Biochemist: The target is a thioredoxin domain-containing protein from Lahexavirus, with this sequence: MTNVKFFTAAWCVNCKNIKPVVEQYANVEYVDIDTEAGMEAASKLGIRGIPTLVKEDGEKISGANIHKVKEFLGVM

The starting minibinder is: KRRLRLRAFYDPKTNSLLGVARYEDEDEDDDGEQRFYFANFSRRNVRRILRAALAAGGRPVRLRVRVTIDGRPRLLNLRARFANGKLTVELVQ

Structure prediction before any mutation:
Amino acid sequence: MTNVKFFTAAWCVNCKNIKPVVEQYANVEYVDIDTEAGMEAASKLGIRGIPTLVKEDGEKISGANIHKVKEFLGVM
Amino acid sequence: KRRLRLRAFYDPKTNSLLGVARYEDEDEDDDGEQRFYFANFSRRNVRRILRAALAAGGRPVRLRVRVTIDGRPRLLNLRARFANGKLTVELVQ
């Protein structure tokens, strides 16, 4: 299974909406951008929006389009 | 009209504040991405905020501070608190 970092926050409705799909097809490490560590990680990677998924090789996708998310995870 | 939210944490190694801001009523983009912006504090303002919060002895203190959000300066009313060895900063609405 693919390992991903899932950049998220409590106020992010679309993060909640895609969470079940991402968890079904990937091992998820959650990164909360409202924490000091999460802000630092997002800054380092130039992330300016959520939800954002980052693979181990650095490839990333932003947004909550389920088709694009599944494609990113190798399901479609 | 647009409600802004801001939260920042002090890094004592660099004597800086790392902050994130977002607009609560901002529409998502076509792909459902919700944006946030990094907030930049001048060194002078970091010192002002820290001194005021320390002098308040754990109680919240309010300051008007010029903060750069997405490269644009904004004059904001902030609430800062030094407690449990940490300085936290939030926007006052």

Where do they meet?

Structural biologist: The binder's strands and a long loop cover target Trp11, Ile33, Met39 and the stretch from Ile47 to Ile50, beside the acidic Asp34, Glu36 and Glu40. All structures and binding outcomes here are computed, not measured.

Biochemist: What happens with alanine in place of binder Phe38?

Structural biologist: It is predicted to weaken binding. The loop phenylalanine rests on target Ala42, Ser43 and Arg48, whereas alanine only grazes Met39. A methyl group probably cannot cover that surface.

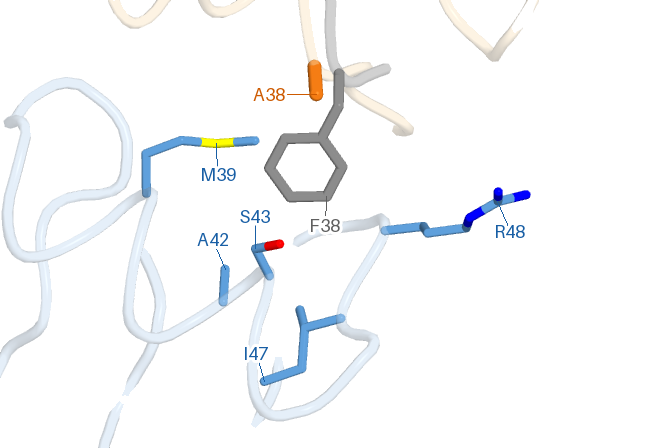
Alanine in place of Phe38 near target Ala42, Ser43 and Arg48, with the old side chain gray, the new one orange and target residues blue. Only one of the repeated predictions is pictured each time, with dashes for its possible hydrogen bonds; a bond that most other predictions lack is treated as absent in the text.

Biochemist: And arginine in place of Gln34, in the same loop?

Structural biologist: Predicted binding is essentially unchanged, so the baseline, the best design so far, stays. Arginine gives up contacts with target Cys12 and Val13 but keeps the Trp11 packing and the backbone hydrogen bond to Ile50, which may matter more.

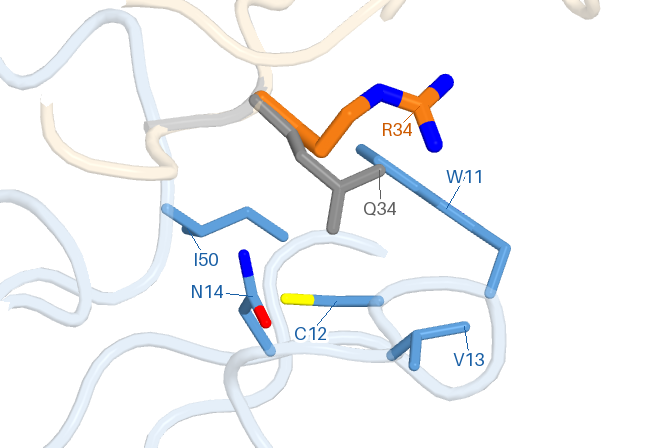
Arginine in place of Gln34, with target Trp11, Cys12, Val13 and Ile50.

Biochemist: Aspartate in place of the neighbouring Glu33?

Structural biologist: That variant underperforms in silico. Glutamate lies against target Gly49 and Ser62, but aspartate touches only Gly49. The charge is the same, so the lost Ser62 contact may be responsible.

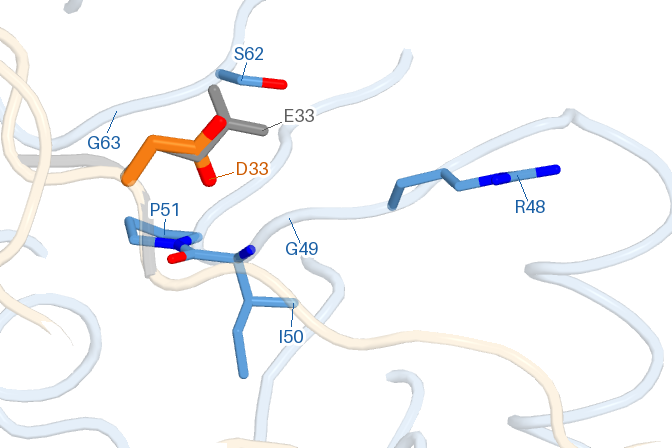
Aspartate in place of Glu33, with target Gly49 and Ser62.

Biochemist: What about tyrosine in place of binder Leu18?

Structural biologist: The predicted effect is neutral, and leucine stays. This second-strand position still packs on target Met39, while trading Glu40 for packing and a hydrogen bond with Glu36, apparently an even exchange.

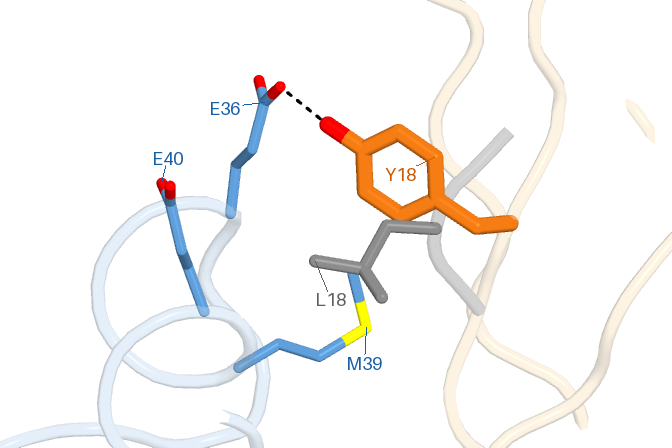
Tyrosine in place of Leu18, with target Glu36, Met39 and Glu40.

Biochemist: Take three loop substitutions together: tyrosine in place of Glu33, methionine in place of Phe36 and threonine in place of Phe38.

Structural biologist: They give a large predicted loss. Tyrosine adds a hydrogen bond to the backbone of target Gly49, but methionine loses Ala42 and Ile47 while gaining Ile50, and threonine makes no lasting contact. Removing both phenylalanine rings is a plausible cause, though no substitution is isolated.

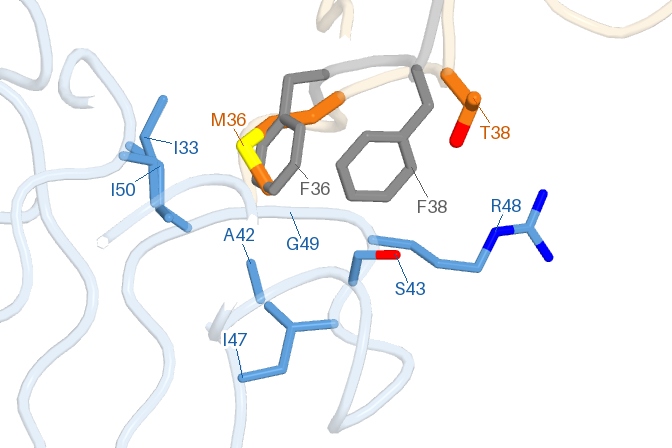
Methionine in place of Phe36 and threonine in place of Phe38, with target Ile33, Ala42, Ile47 and Arg48.

Biochemist: And glutamine in place of Asp11, on the binder's first strand?

Structural biologist: It is predicted to strengthen binding and becomes the baseline. Aspartate sits near the like charge of target Glu40. Neutral glutamine only brushes Glu36 and Glu40, and binder Lys86 gains a salt bridge to Glu36. Relief of repulsion is the likely benefit.

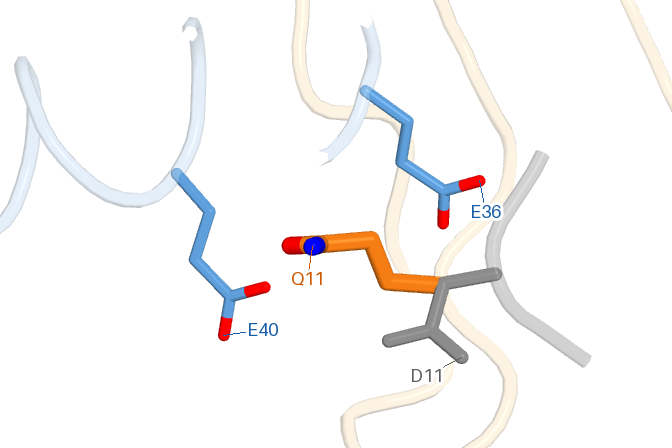
Glutamine in place of Asp11, with target Glu36 and Glu40.

Biochemist: From there, glutamine in place of binder Arg7, alanine in place of Phe9 and tryptophan in place of Phe36?

Structural biologist: The variant underperforms badly in silico, with no reliable docked arrangement. In the baseline, Arg7 hydrogen-bonds to the backbone of target Asp34, Phe9 covers Thr35, Glu36 and Met39, and Phe36 lies on Ile33 and Ile47 through Gly49. Any of these could be the costly one to change.

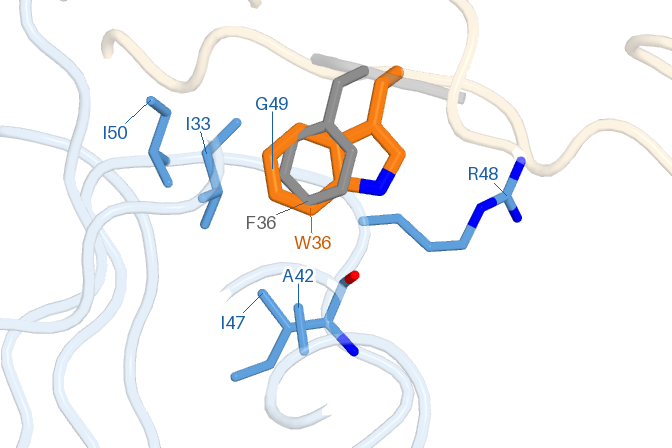
Tryptophan in place of Phe36, with target Ile33, Ile47, Arg48 and Gly49.

Biochemist: What does threonine in place of Phe36 do alone?

Structural biologist: It is predicted to destabilize the complex severely, leaving the binder's placement uncertain. A small, polar side chain probably cannot replace the ring against the target's isoleucines.

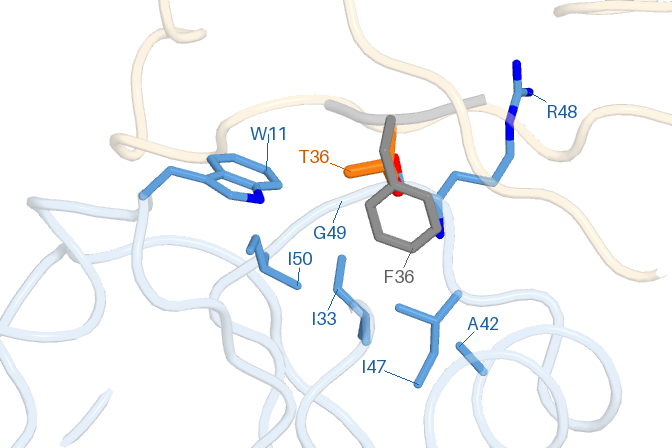
Threonine in place of Phe36, with target Ile33, Ile47 and Ile50.

Biochemist: Consider phenylalanine in place of binder Tyr10, aspartate in place of Arg35, leucine in place of Phe36 and methionine in place of Lys86.

Structural biologist: That is a predicted loss. Positions 10 and 35 hardly touch the target either way. Leucine exchanges target Ile33 and Ile47 for Trp11, and methionine packs on Glu36 without lysine's salt bridge. Losing that charge pair may contribute, but the effects cannot be separated.

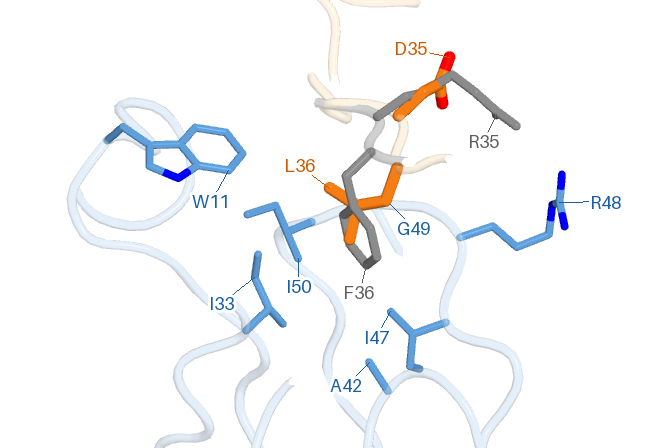
Leucine in place of Phe36 and aspartate in place of Arg35, with target Trp11, Arg48 and Gly49.

Biochemist: And just arginine in place of Phe36?

Structural biologist: It is predicted to weaken binding sharply, and no dependable pose emerges. Arginine has bulk, but would put a positive charge on a largely nonpolar patch beside target Arg48, which probably disfavors it.

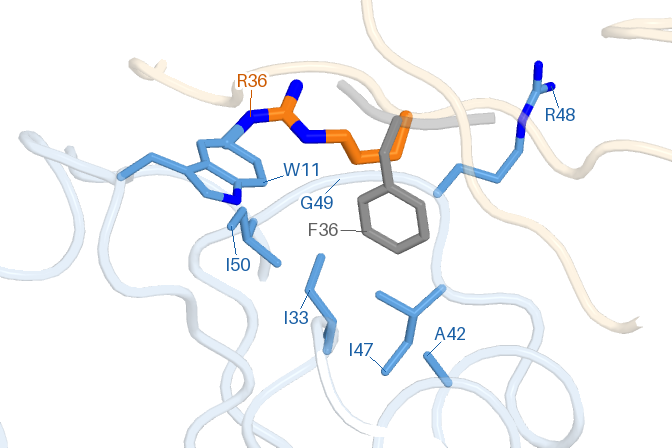
Arginine in place of Phe36, with target Ile33, Ile47 and Arg48.

Biochemist: What about lysine in place of binder Arg7, methionine in place of Val20, histidine in place of Arg22 and leucine in place of Phe36?

Structural biologist: This variant outperforms the baseline in silico and replaces it. Methionine keeps target Met39 and reaches Ile33, which position 36 gives up along with Ile47. Leucine packs on Trp11, Arg48, Gly49 and Ile50, retaining the backbone hydrogen bond to Arg48. Histidine stays on Trp11, and lysine drops the bond to Asp34. Methionine may fill space that leucine vacates, though the gain belongs to the set.

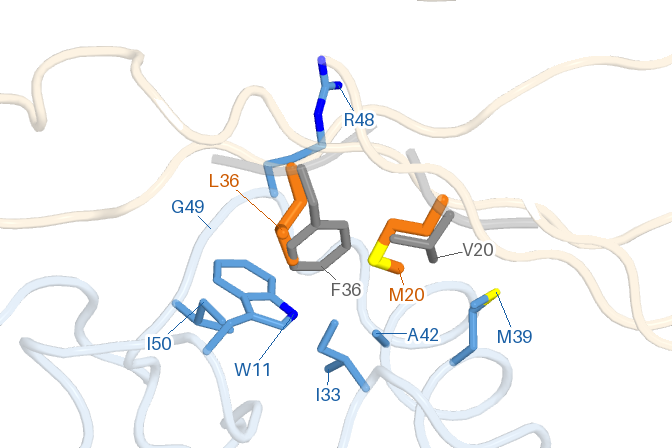
Leucine in place of Phe36 and methionine in place of Val20, with target Trp11, Ile33, Met39 and Ile50.

Biochemist: Now aspartate in place of binder Glu33, phenylalanine in place of Arg35, valine in place of Leu36 and arginine in place of Lys86?

Structural biologist: The predicted loss is large. Valine keeps the backbone bond but packs only on target Ile33, and aspartate trades Gly49 and Ser62 for a hydrogen bond to Gly63. Removing a like charge near target Arg48 and preserving the Glu36 salt bridge do not compensate. Valine may be too short, and aspartate already underperforms alone.

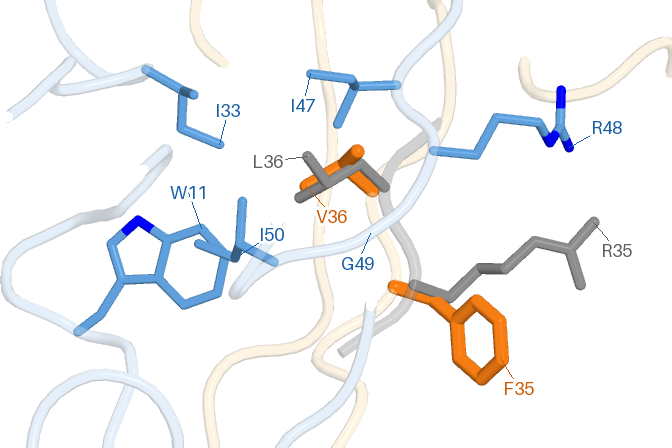
Valine in place of Leu36 and phenylalanine in place of Arg35, with target Trp11, Ile33 and Arg48.

Biochemist: Glycine in place of binder Lys1, proline in place of Glu28 and alanine in place of Glu33?

Structural biologist: Together they are predicted to stabilize the complex, and all three carry forward. Position 1 makes no persistent contact, proline loses a hydrogen bond to target Asn14, and alanine keeps Ser62 but not Gly49. The contacts do not explain the gain; perhaps a stiffer, less acidic loop helps.

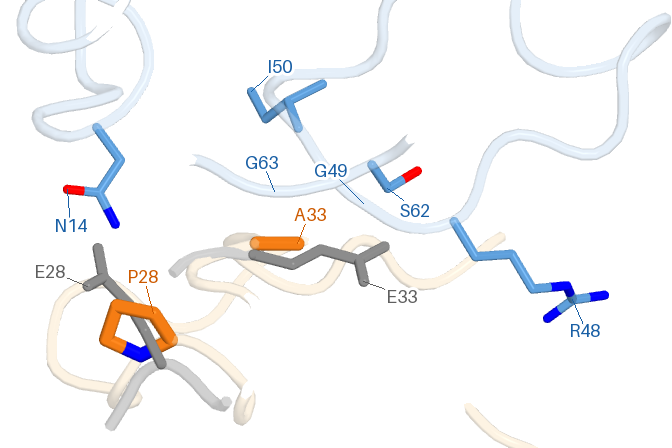
Alanine in place of Glu33 and proline in place of Glu28, with target Asn14, Gly49 and Ser62.

Biochemist: How does glutamate in place of binder Phe9 fare?

Structural biologist: It is predicted to weaken binding greatly. The ring spans target Asp34, Thr35, Glu36 and Met39. Glutamate keeps only the latter two and brings its charge near Glu36, while binder Gln11 loses the hydrogen bond it now makes there. Repulsion and reduced packing probably both count.

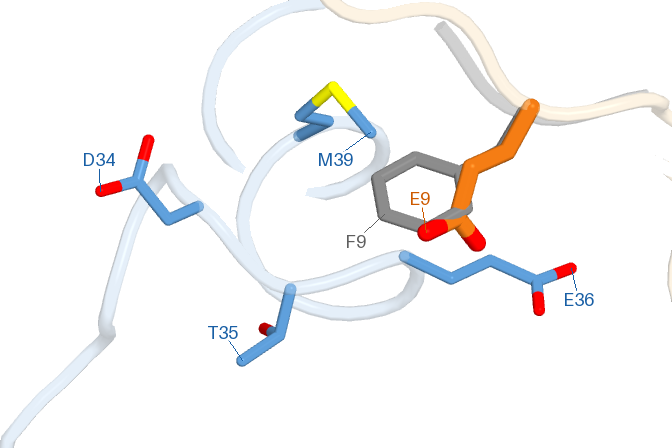
Glutamate in place of Phe9, with target Asp34, Thr35, Glu36 and Met39.

Biochemist: And tyrosine in place of binder Phe9, phenylalanine in place of Leu18 and threonine in place of Asp31?

Structural biologist: The combination underperforms in silico. Tyrosine swaps packing on target Asp34 for a hydrogen bond to its backbone, and phenylalanine keeps leucine's partners. Threonine retains the loop's backbone bond to Ala64 but forfeits the salt bridge to Lys68, one possible cause.

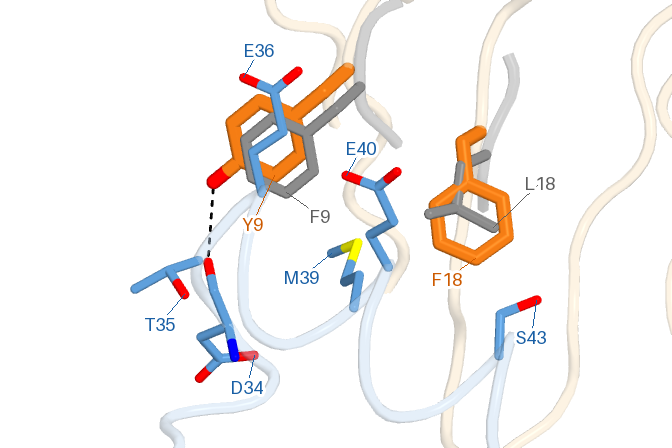
Tyrosine in place of Phe9 and phenylalanine in place of Leu18, with target Asp34, Met39 and Glu40.

Biochemist: Aspartate in place of binder Asn15, lysine in place of Leu54 and glutamine in place of Leu91?

Structural biologist: There is no clear predicted change, so the baseline stands. None of these positions holds a target contact before or after, which likely explains it.

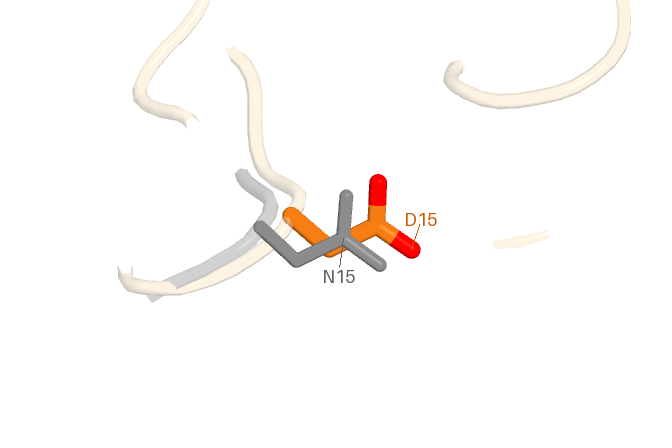
Aspartate in place of Asn15, with no target residue near enough to show.

Biochemist: What about alanine in place of binder Lys7, tyrosine in place of Phe9, isoleucine in place of His22 and glutamate in place of Leu36?

Structural biologist: They are predicted to destabilize the complex heavily, and the binder finds no convincing position. Lys7 has little contact to lose, but Phe9 covers target Met39, and His22 and Leu36 both pack on Trp11. A charge at position 36 is a reasonable suspect, given the arginine result, but is not isolated here.

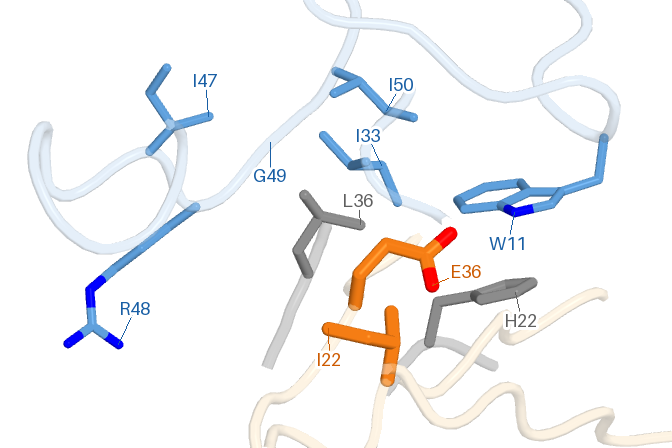
Glutamate in place of Leu36 and isoleucine in place of His22, overlaid on the earlier design's pose, with target Trp11, Arg48 and Ile50.

Biochemist: Which design is best overall?

Structural biologist: The one carrying Gly1, Lys7, Gln11, Met20, His22, Pro28, Ala33 and Leu36. It shows a large predicted gain over the start, with a confidently modelled interface. Its sequence is: GRRLRLKAFYQPKTNSLLGMAHYEDEDPDDDGAQRLYFANFSRRNVRRILRAALAAGGRPVRLRVRVTIDGRPRLLNLRARFANGKLTVELVQ

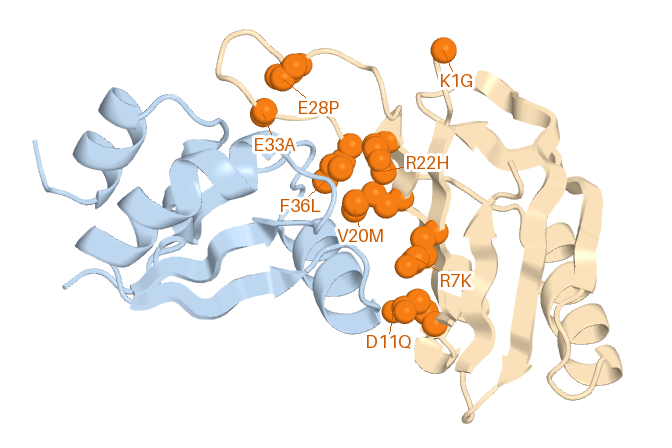
The whole final complex, with the target pale blue, the binder pale orange and side chains differing from the start as orange spheres.

Biochemist: So what does this target want from a binder?

Structural biologist: The predictions favor sizeable hydrophobic side chains: Phe9 over target Met39, Phe38 against Ser43 and Arg48, and phenylalanine or leucine at position 36, with leucine faring best in a set that includes Met20. Near target Glu36 and Glu40, they favor neutral Gln11, with Lys86 supplying a salt bridge. The best design also keeps its loop's backbone bonds to target Arg48, Ile50 and Ala64, and pairs Asp31 with target Lys68. In the binder, the predictions argue against acids at positions 9 and 11, aspartate at 33, a small side chain at 38, and small polar or charged residues at 36.